# Side-chain chemistry at a minibinder interface with a NifU family protein

How can one small protein complement a surface that is greasy, charged and irregular all at once? That was the problem posed by the SUF system NifU family Fe-S cluster assembly protein from a Deltaproteobacteria bacterium, where hydrophobic side chains lay among arginines and cysteine-bearing loops. All structures and binding changes here came from a model's predictions, not from measurement.

Target sequence: MLSTADPLDALYRDVVLEHYRKPRNRKPLNHPSASALVQNPLCGDQVRVEIRLERDRLSEVSVRARGCSITVAAGSVMTELVRGCSAQEVRGLMTALRQIVYGEPAASALDDRLRAFARVAQLPARERCALLPWEGLVQALESDSSAA

Starting minibinder: SLEEELKEVIAFFLHEVLPGYLHIDEENIEIEEEDDDYFLIIVNLPMPDGSVRRLRGRISKEDYESGEPLKNLRKAERVVEELKEEYERQERQQ

Co-folded model of the target and the binder:
Amino acid sequence: MLSTADPLDALYRDVVLEHYRKPRNRKPLNHPSASALVQNPLCGDQVRVEIRLERDRLSEVSVRARGCSITVAAGSVMTELVRGCSAQEVRGLMTALRQIVYGEPAASALDDRLRAFARVAQLPARERCALLPWEGLVQALESDSSAA
Amino acid sequence: SLEEELKEVIAFFLHEVLPGYLHIDEENIEIEEEDDDYFLIIVNLPMPDGSVRRLRGRISKEDYESGEPLKNLRKAERVVEELKEEYERQERQQ
Repeated sequence: MLSTADPLDALYRDVVLEHYRKPRNRKPLNHPSASALVQNPLCGDQVRVEIRLERDRLSEVSVRARGCSITVAAGSVMTELVRGCSAQEVRGLMTALRQIVYGEPAASALDDRLRAFARVAQLPARERCALLPWEGLVQALESDSSAA
Repeated sequence: SLEEELKEVIAFFLHEVLPGYLHIDEENIEIEEEDDDYFLIIVNLPMPDGSVRRLRGRISKEDYESGEPLKNLRKAERVVEELKEEYERQERQQ
């Protein structure tokens, strides 16, 4: 009844809640190319991102998040979306997510796993929770000395 | 189990409405019988000062036994809103 009448609620449940309940890619990487630890100074949420790069593309990504459910879910979703991406593609995905969580117009062709975060725009002060893992990923990509 | 799934969903939505520095998971939530119509939901909330704050809310037995809050997120949000109001009430009393 409800899930078929409100596709945004269904998408939020199927992606964001699901990734909170079963977070992906939390195992530390053996021999990461780079890592970053970022935190939200307002709430203390913390995210550790580890990456492995092969030919300037992400071959593995690990995220360990401590914080709100949205940060946990966003980190998990990120690890699946960015596999195989270049740093430029990562920045493009992060820009799209920023538009979504701040309630700005976003292209309808975006991956549903990004579009699932549209509900965050309706929540008080949770936009940074969704973006924090991506900030960590970008920081790790900028600090990599072995593959960049 | 239905109880564990409901606790996960309640914890998820509590993170949406409580201050972000509060860390809550299903282990912090207990569900107990209260009366003929309701189960009592108890959230044992770890506070930054090391104390534990207890929030109390309710879920109707009909909703609990049917698993309706797992299917209808607005029902889960209503349960959580009661817990949020209890948190805010306790904040005003400090």

The 94-residue binder met the target with its first helix, the following loop and its third helix. Each mutant was compared with the parent, the best design up to that point. Changes always refer to binder residues.

## E16M + Y21H

E16M + Y21H gave a large predicted loss. Glu16, in the first helix, had hydrogen-bonded to target Tyr12 and formed a salt bridge with target Arg119, which methionine cannot do. The binder's loop residue Tyr21 had rested on target Cys43. The mutant could not be placed reliably, and either change might have been responsible.

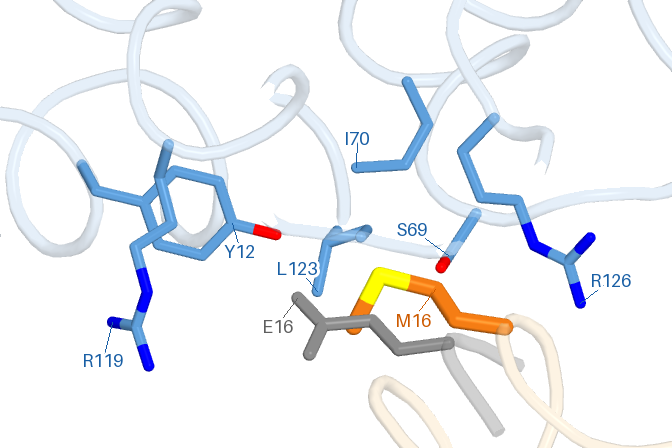
E16M near target Tyr12, Arg119 and Arg126, with the old side chain gray, the new one orange and target residues blue. Dashes in these pictures mark polar contacts in a single prediction; the text follows the consensus of the predictions, so the two can differ.

## F12L + Y21D

F12L + Y21D was expected to reduce affinity sharply. The ring of Phe12, in the first helix, had nestled against target Tyr12, Val16, Leu17, Tyr20 and Ser69. Leucine might underfill that patch, while aspartate put a charge where an aromatic ring had met target Cys43. No dependable complex emerged.

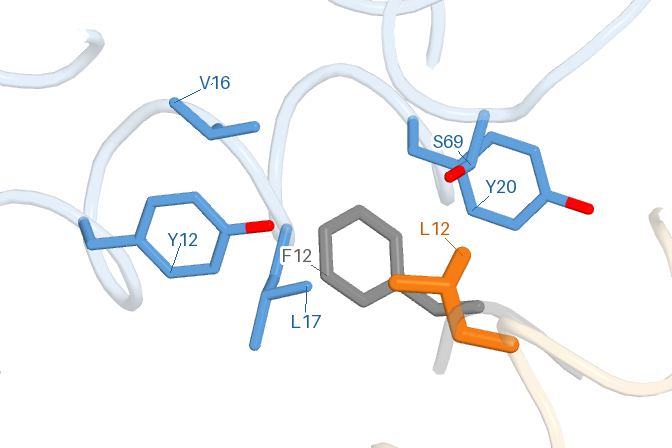
F12L with target Tyr12, Val16, Leu17, Tyr20 and Ser69.

## F12M + L18F

A large loss was also predicted for F12M + L18F, whose binding geometry was uncertain. Methionine is hydrophobic but lacks phenylalanine's rigid, flat face. Binder Leu18 had hydrogen-bonded to target Arg126 through its backbone, so added bulk there might have disturbed the loop.

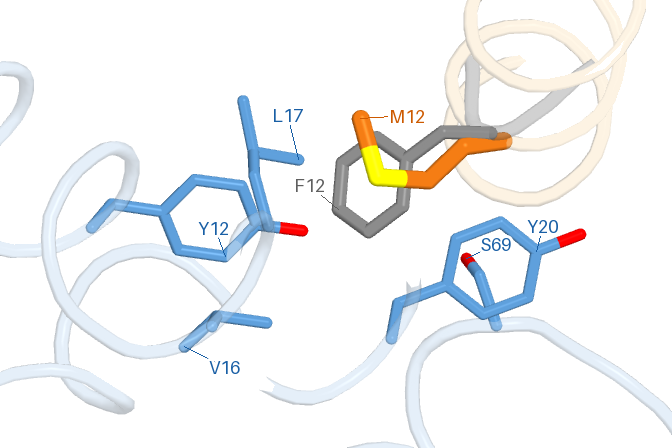
F12M among target Tyr12, Val16, Leu17 and Tyr20.

## E5R + R74V

With E5R + R74V, predicted affinity fell steeply and no clear binding mode remained. Glu5, in the first helix, had only grazed target Arg21, and Arg74, in the third, had brushed target Leu2, Asp6 and Asp9. Both changes made the local charge less complementary, a possible explanation where such light contacts offered little else.

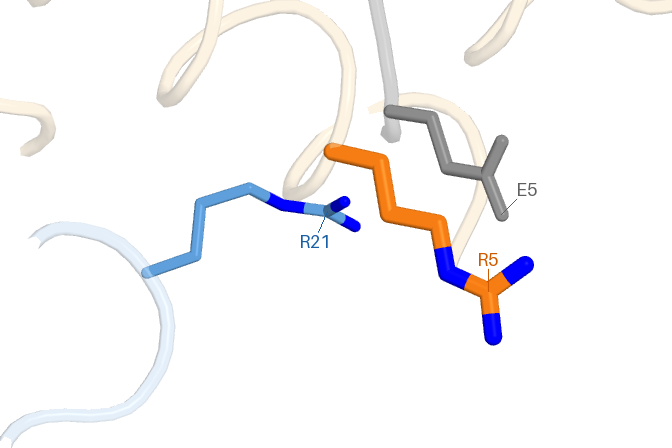
E5R beside target Arg21.

## F12Y + F13Y

F12Y + F13Y produced a large predicted loss, without a trustworthy complex. Each first-helix ring gained a hydroxyl, which at position 12 might be costly to bury against the target's hydrophobic patch. Binder Phe13 had scarcely reached target Arg119.

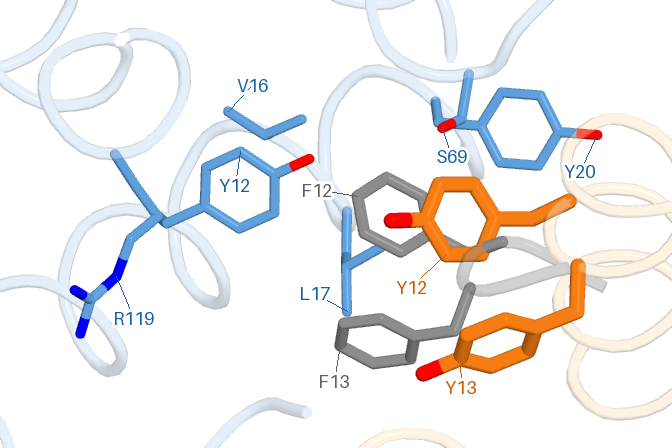
F12Y + F13Y with target Tyr12, Val16, Leu17, Tyr20 and Arg119.

## F12M + L70T

F12M + L70T was expected to reduce affinity greatly, and its placement was unresolved. The binder's loop residue Leu70 had only skimmed target Arg13. Repeated losses with different partner changes pointed to Phe12 as important, although it was never changed alone.

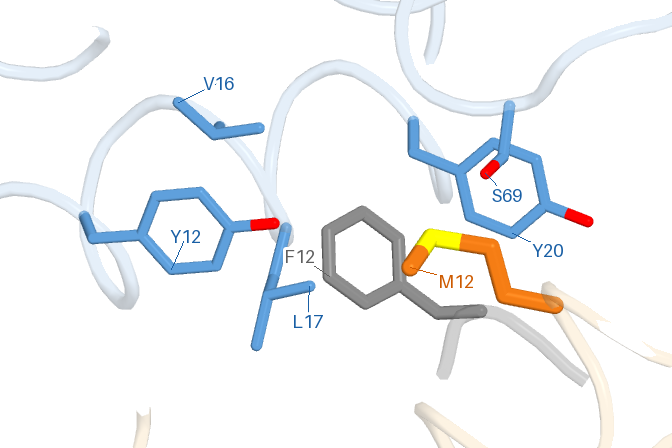
F12M facing target Tyr12, Val16, Leu17 and Tyr20.

## E5L + F13W

For E5L + F13W, the predicted loss was again large. Leucine removed a negative charge near target Arg21, and tryptophan may have crowded the first helix. With faint original contacts and no reliable mutant complex, the cause stayed open.

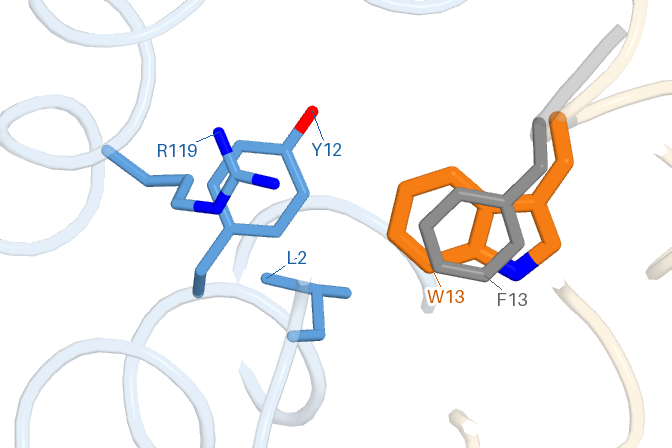
F13W near target Leu2, Tyr12 and Arg119.

## G20A + N72D

G20A + N72D was expected to enhance affinity, and this mutant became the parent. Neither loop residue contributed much directly: Ala20 lightly touched target Cys43 and Arg126, while Asp72 had no lasting contact. Elsewhere, binder Glu5 gained a salt bridge to target Arg21, Phe13 settled on target Leu2 and Glu16 on target Tyr12. Glu16 lost its backbone bond to target Arg126, and binder His23 left target Arg66. Alanine may have stiffened the loop, but the two changes were not separated.

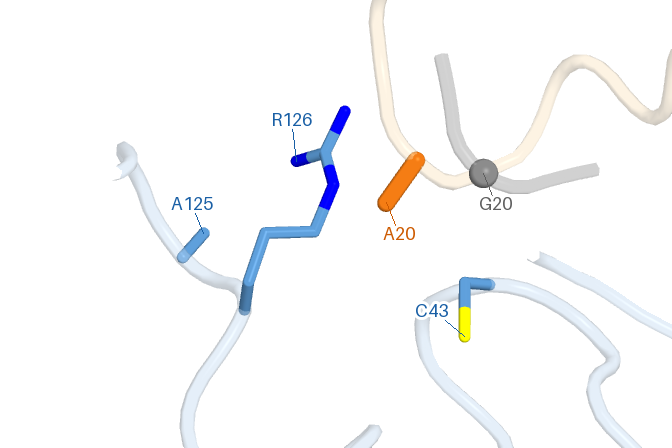
G20A near target Cys43, Ala125 and Arg126.

## L73F + R78M

L73F + R78M brought a predicted loss. In the third helix, Phe73 leaned on target Arg13 and Leu17 just as leucine had, so the larger side chain found no new partners. Met78 gave up arginine's faint contact with target Met1. These small differences did not clearly explain the result.

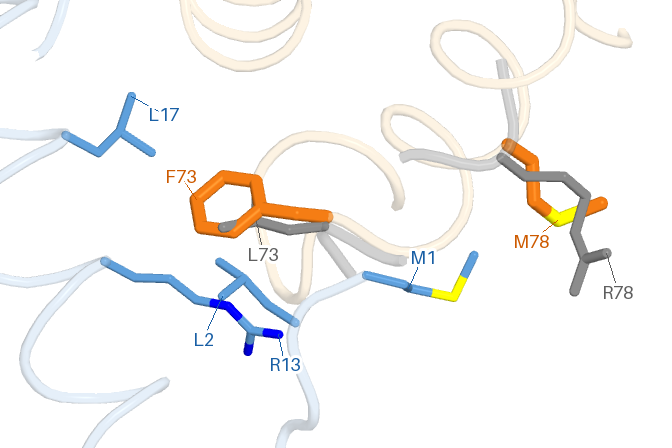
L73F + R78M with target Met1, Leu2, Arg13 and Leu17.

## F13P + E26S

Predicted affinity dropped heavily with F13P + E26S, and no convincing complex formed. Proline removed the ring lying on target Leu2 and, lacking an amide hydrogen, probably distorted the first helix. The binder's loop residue Glu26 had been only marginally near target Tyr20.

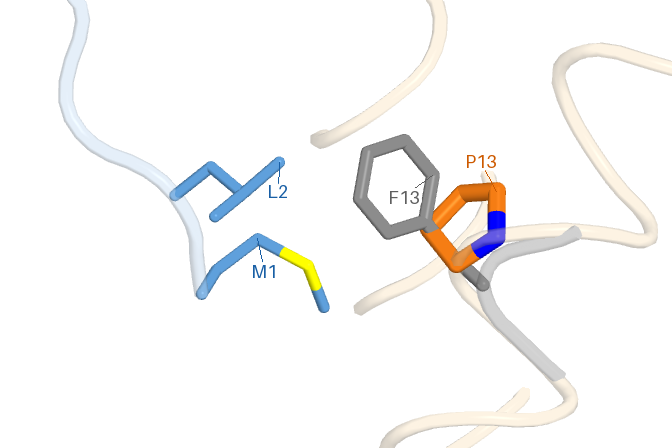
F13P beside target Met1 and Leu2.

## H15Y + L18Q

H15Y + L18Q gave a large predicted loss. His15, in the first helix, had lain against target Cys68 and Ser69; tyrosine instead reached target Tyr12, Ile70 and Leu123. Gln18 lost the backbone bond to target Arg126, and binder His23 lost hydrogen bonds to target Cys43 and Asp45. The new contacts apparently could not compensate for a loosened loop.

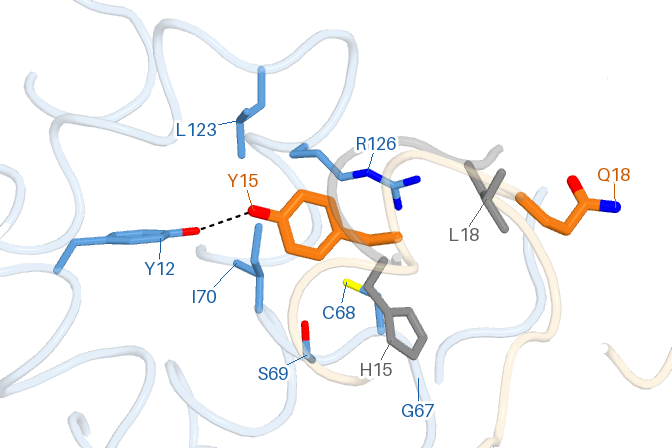
H15Y + L18Q with target Tyr12, Cys68, Ser69, Ile70, Leu123 and Arg126.

## A11F + E77L

A11F + E77L was expected to reduce affinity substantially. Phe11, in the first helix, pressed more fully on target Tyr20 than alanine had. Leu77, in the third, still touched target Met1 and Leu2 but lost glutamate's hydrogen bond to the Leu2 backbone and its salt bridge with target Arg119. Binder Phe12 and His15 also lost contacts with target Ser69. Extra hydrophobic contact seemed a poor trade for these interactions.

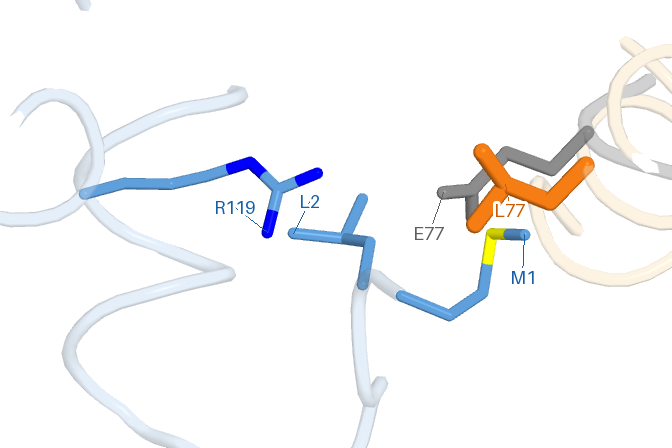
E77L with target Met1, Leu2 and Arg119.

## F13A + E77L

F13A + E77L led to a large predicted loss and an indeterminate binding mode. Both original side chains had met target Leu2, so removing the ring and the carboxylate together plausibly released the target's N-terminus.

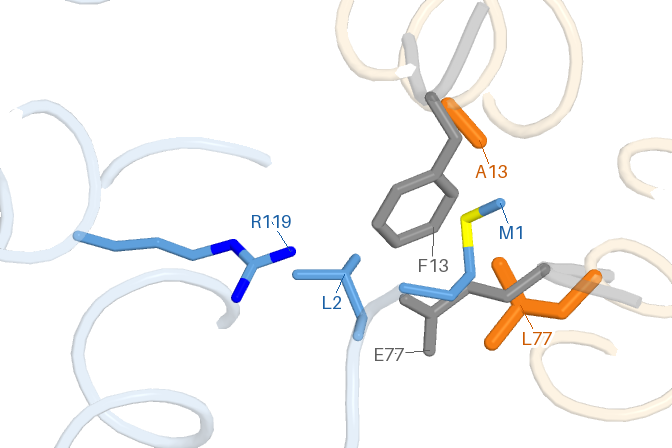
F13A + E77L near target Met1, Leu2 and Arg119.

## E16K + A20V

The prediction for E16K + A20V was a steep loss, with no secure placement. Lysine put a positive charge where glutamate had paired with target Arg119, inviting repulsion. Branched valine may also have strained the loop near target Cys43.

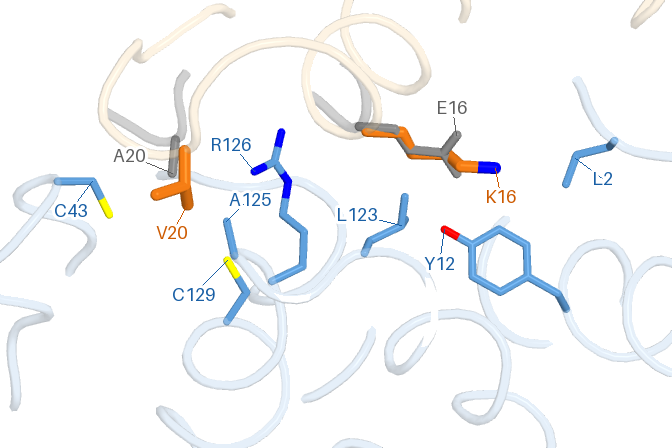
E16K + A20V with target Tyr12, Cys43, Leu123 and Arg126.

## H15Q + E16Q

H15Q + E16Q left predicted affinity essentially unchanged, and the parent was retained. Gln15 preserved histidine's contacts with target Cys68, Ser69 and Arg126. Gln16 lost the salt bridge but hydrogen-bonded to target Tyr12 and Ser69, although binder His23 lost its hold on target Asp45 and Gly67. Hydrogen bonding at position 16 therefore seemed more important than negative charge.

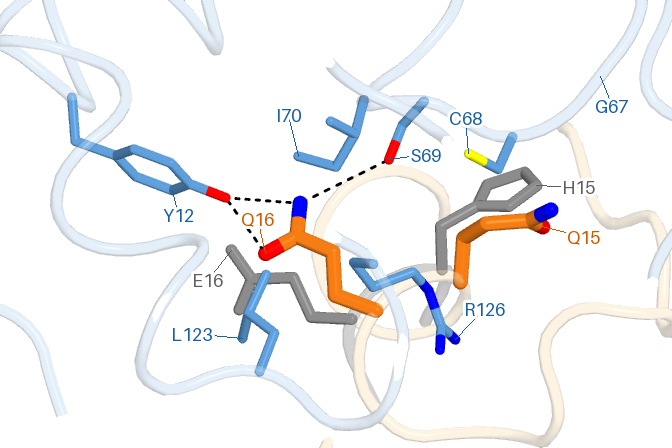
H15Q + E16Q with target Tyr12, Cys68, Ser69, Leu123 and Arg126.

## D25E + L73S

D25E + L73S gave a predicted gain and became the new parent. Loop position 25 had no persistent target contact before or after. Ser73 gave up leucine's contacts with target Arg13 and Leu17 and only brushed target Leu2. Meanwhile, binder Leu70 moved against target Arg21, which lost its salt bridge to binder Glu5. A smaller residue at 73 may have let the surfaces settle differently, though D25E could have contributed.

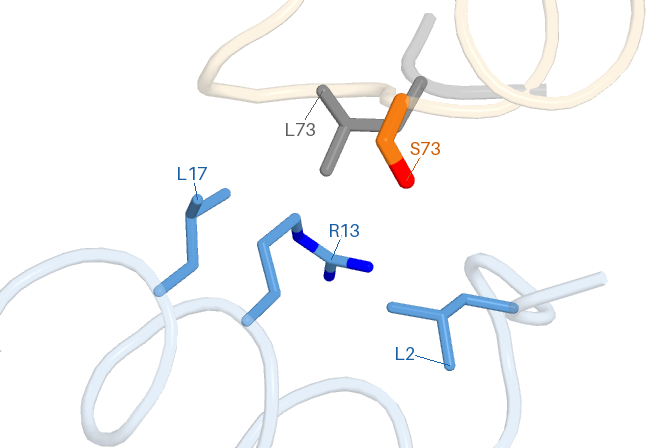
L73S with target Leu2, Arg13 and Leu17.

## H23K + R74K

H23K + R74K was expected to reduce affinity markedly. Lys23 kept the hydrogen bond to the backbone of target Cys43 and formed a salt bridge with target Asp45, but lost histidine's fit against target Gly44 and Gly67. Lys74 lost arginine's contact with target Met1, as did binder Arg78. The new ion pair apparently did not replace close packing.

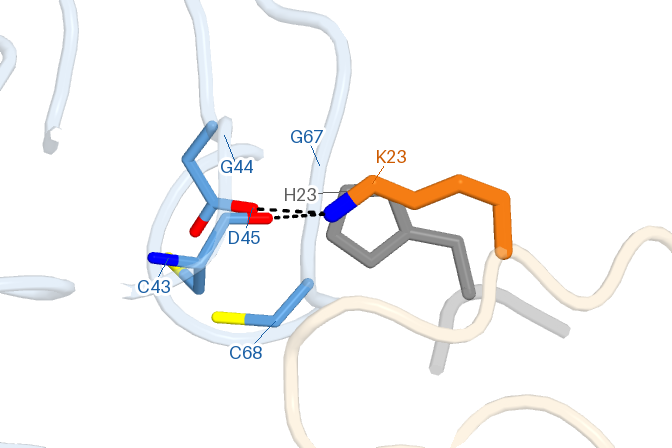
H23K with target Cys43, Gly44, Asp45 and Gly67.

## E8Y + E77L

E8Y + E77L resulted in a large predicted loss. Tyr8, in the first helix, still lay against target Arg21 but could not form glutamate's salt bridge. Leu77 lost the hydrogen bond to the backbone of target Leu2 and made only glancing contact with that terminus. Both missing carboxylates probably mattered.

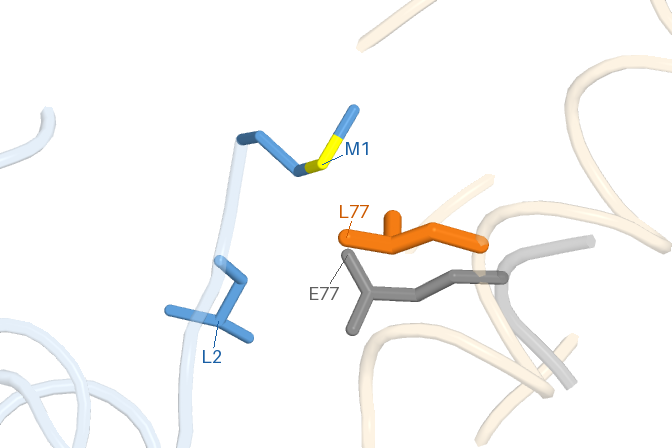
E77L beside target Met1 and Leu2.

## What the target wants from a binder

The best design carried G20A + D25E + N72D + L73S. It had a confidently modelled interface and a large predicted gain over the start.

Final sequence: SLEEELKEVIAFFLHEVLPAYLHIEEENIEIEEEDDDYFLIIVNLPMPDGSVRRLRGRISKEDYESGEPLKDSRKAERVVEELKEEYERQERQQ

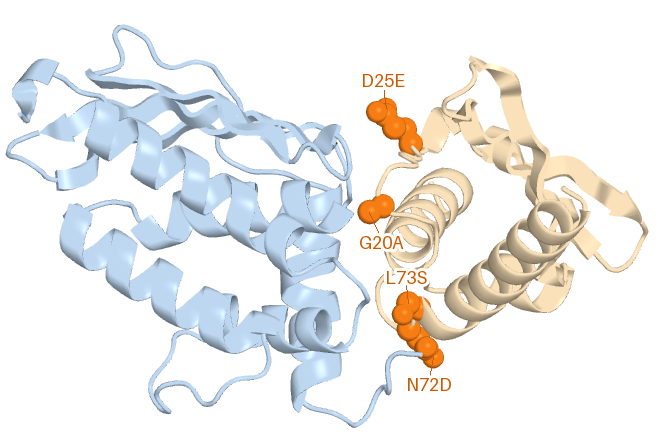
The final complex, with the target pale blue, the binder pale orange and changed side chains as orange spheres.

Because changes came in pairs, single-position preferences remained inferences. The predictions favored phenylalanine at binder position 12, against target Tyr12, Val16, Leu17 and Tyr20, with Phe13 covering target Leu2. They favored histidine or glutamine at 15 and a hydrogen-bonding glutamate or glutamine at 16, with the two glutamines tested only together. In the following loop, they favored keeping Leu18 by target Arg126, Tyr21 on target Cys43 and His23 against target Gly44, Asp45 and Gly67. At the edges, they favored Glu8 for target Arg21, and Arg74 and Glu77 for the target's N-terminus.

The predicted gains came with modest changes around this core, including alanine at 20 and serine at 73. The predictions argued against replacing Phe12, putting proline in the first helix, facing target arginines with positive charge, and exchanging hydrogen-bonding carboxylates for hydrophobic side chains.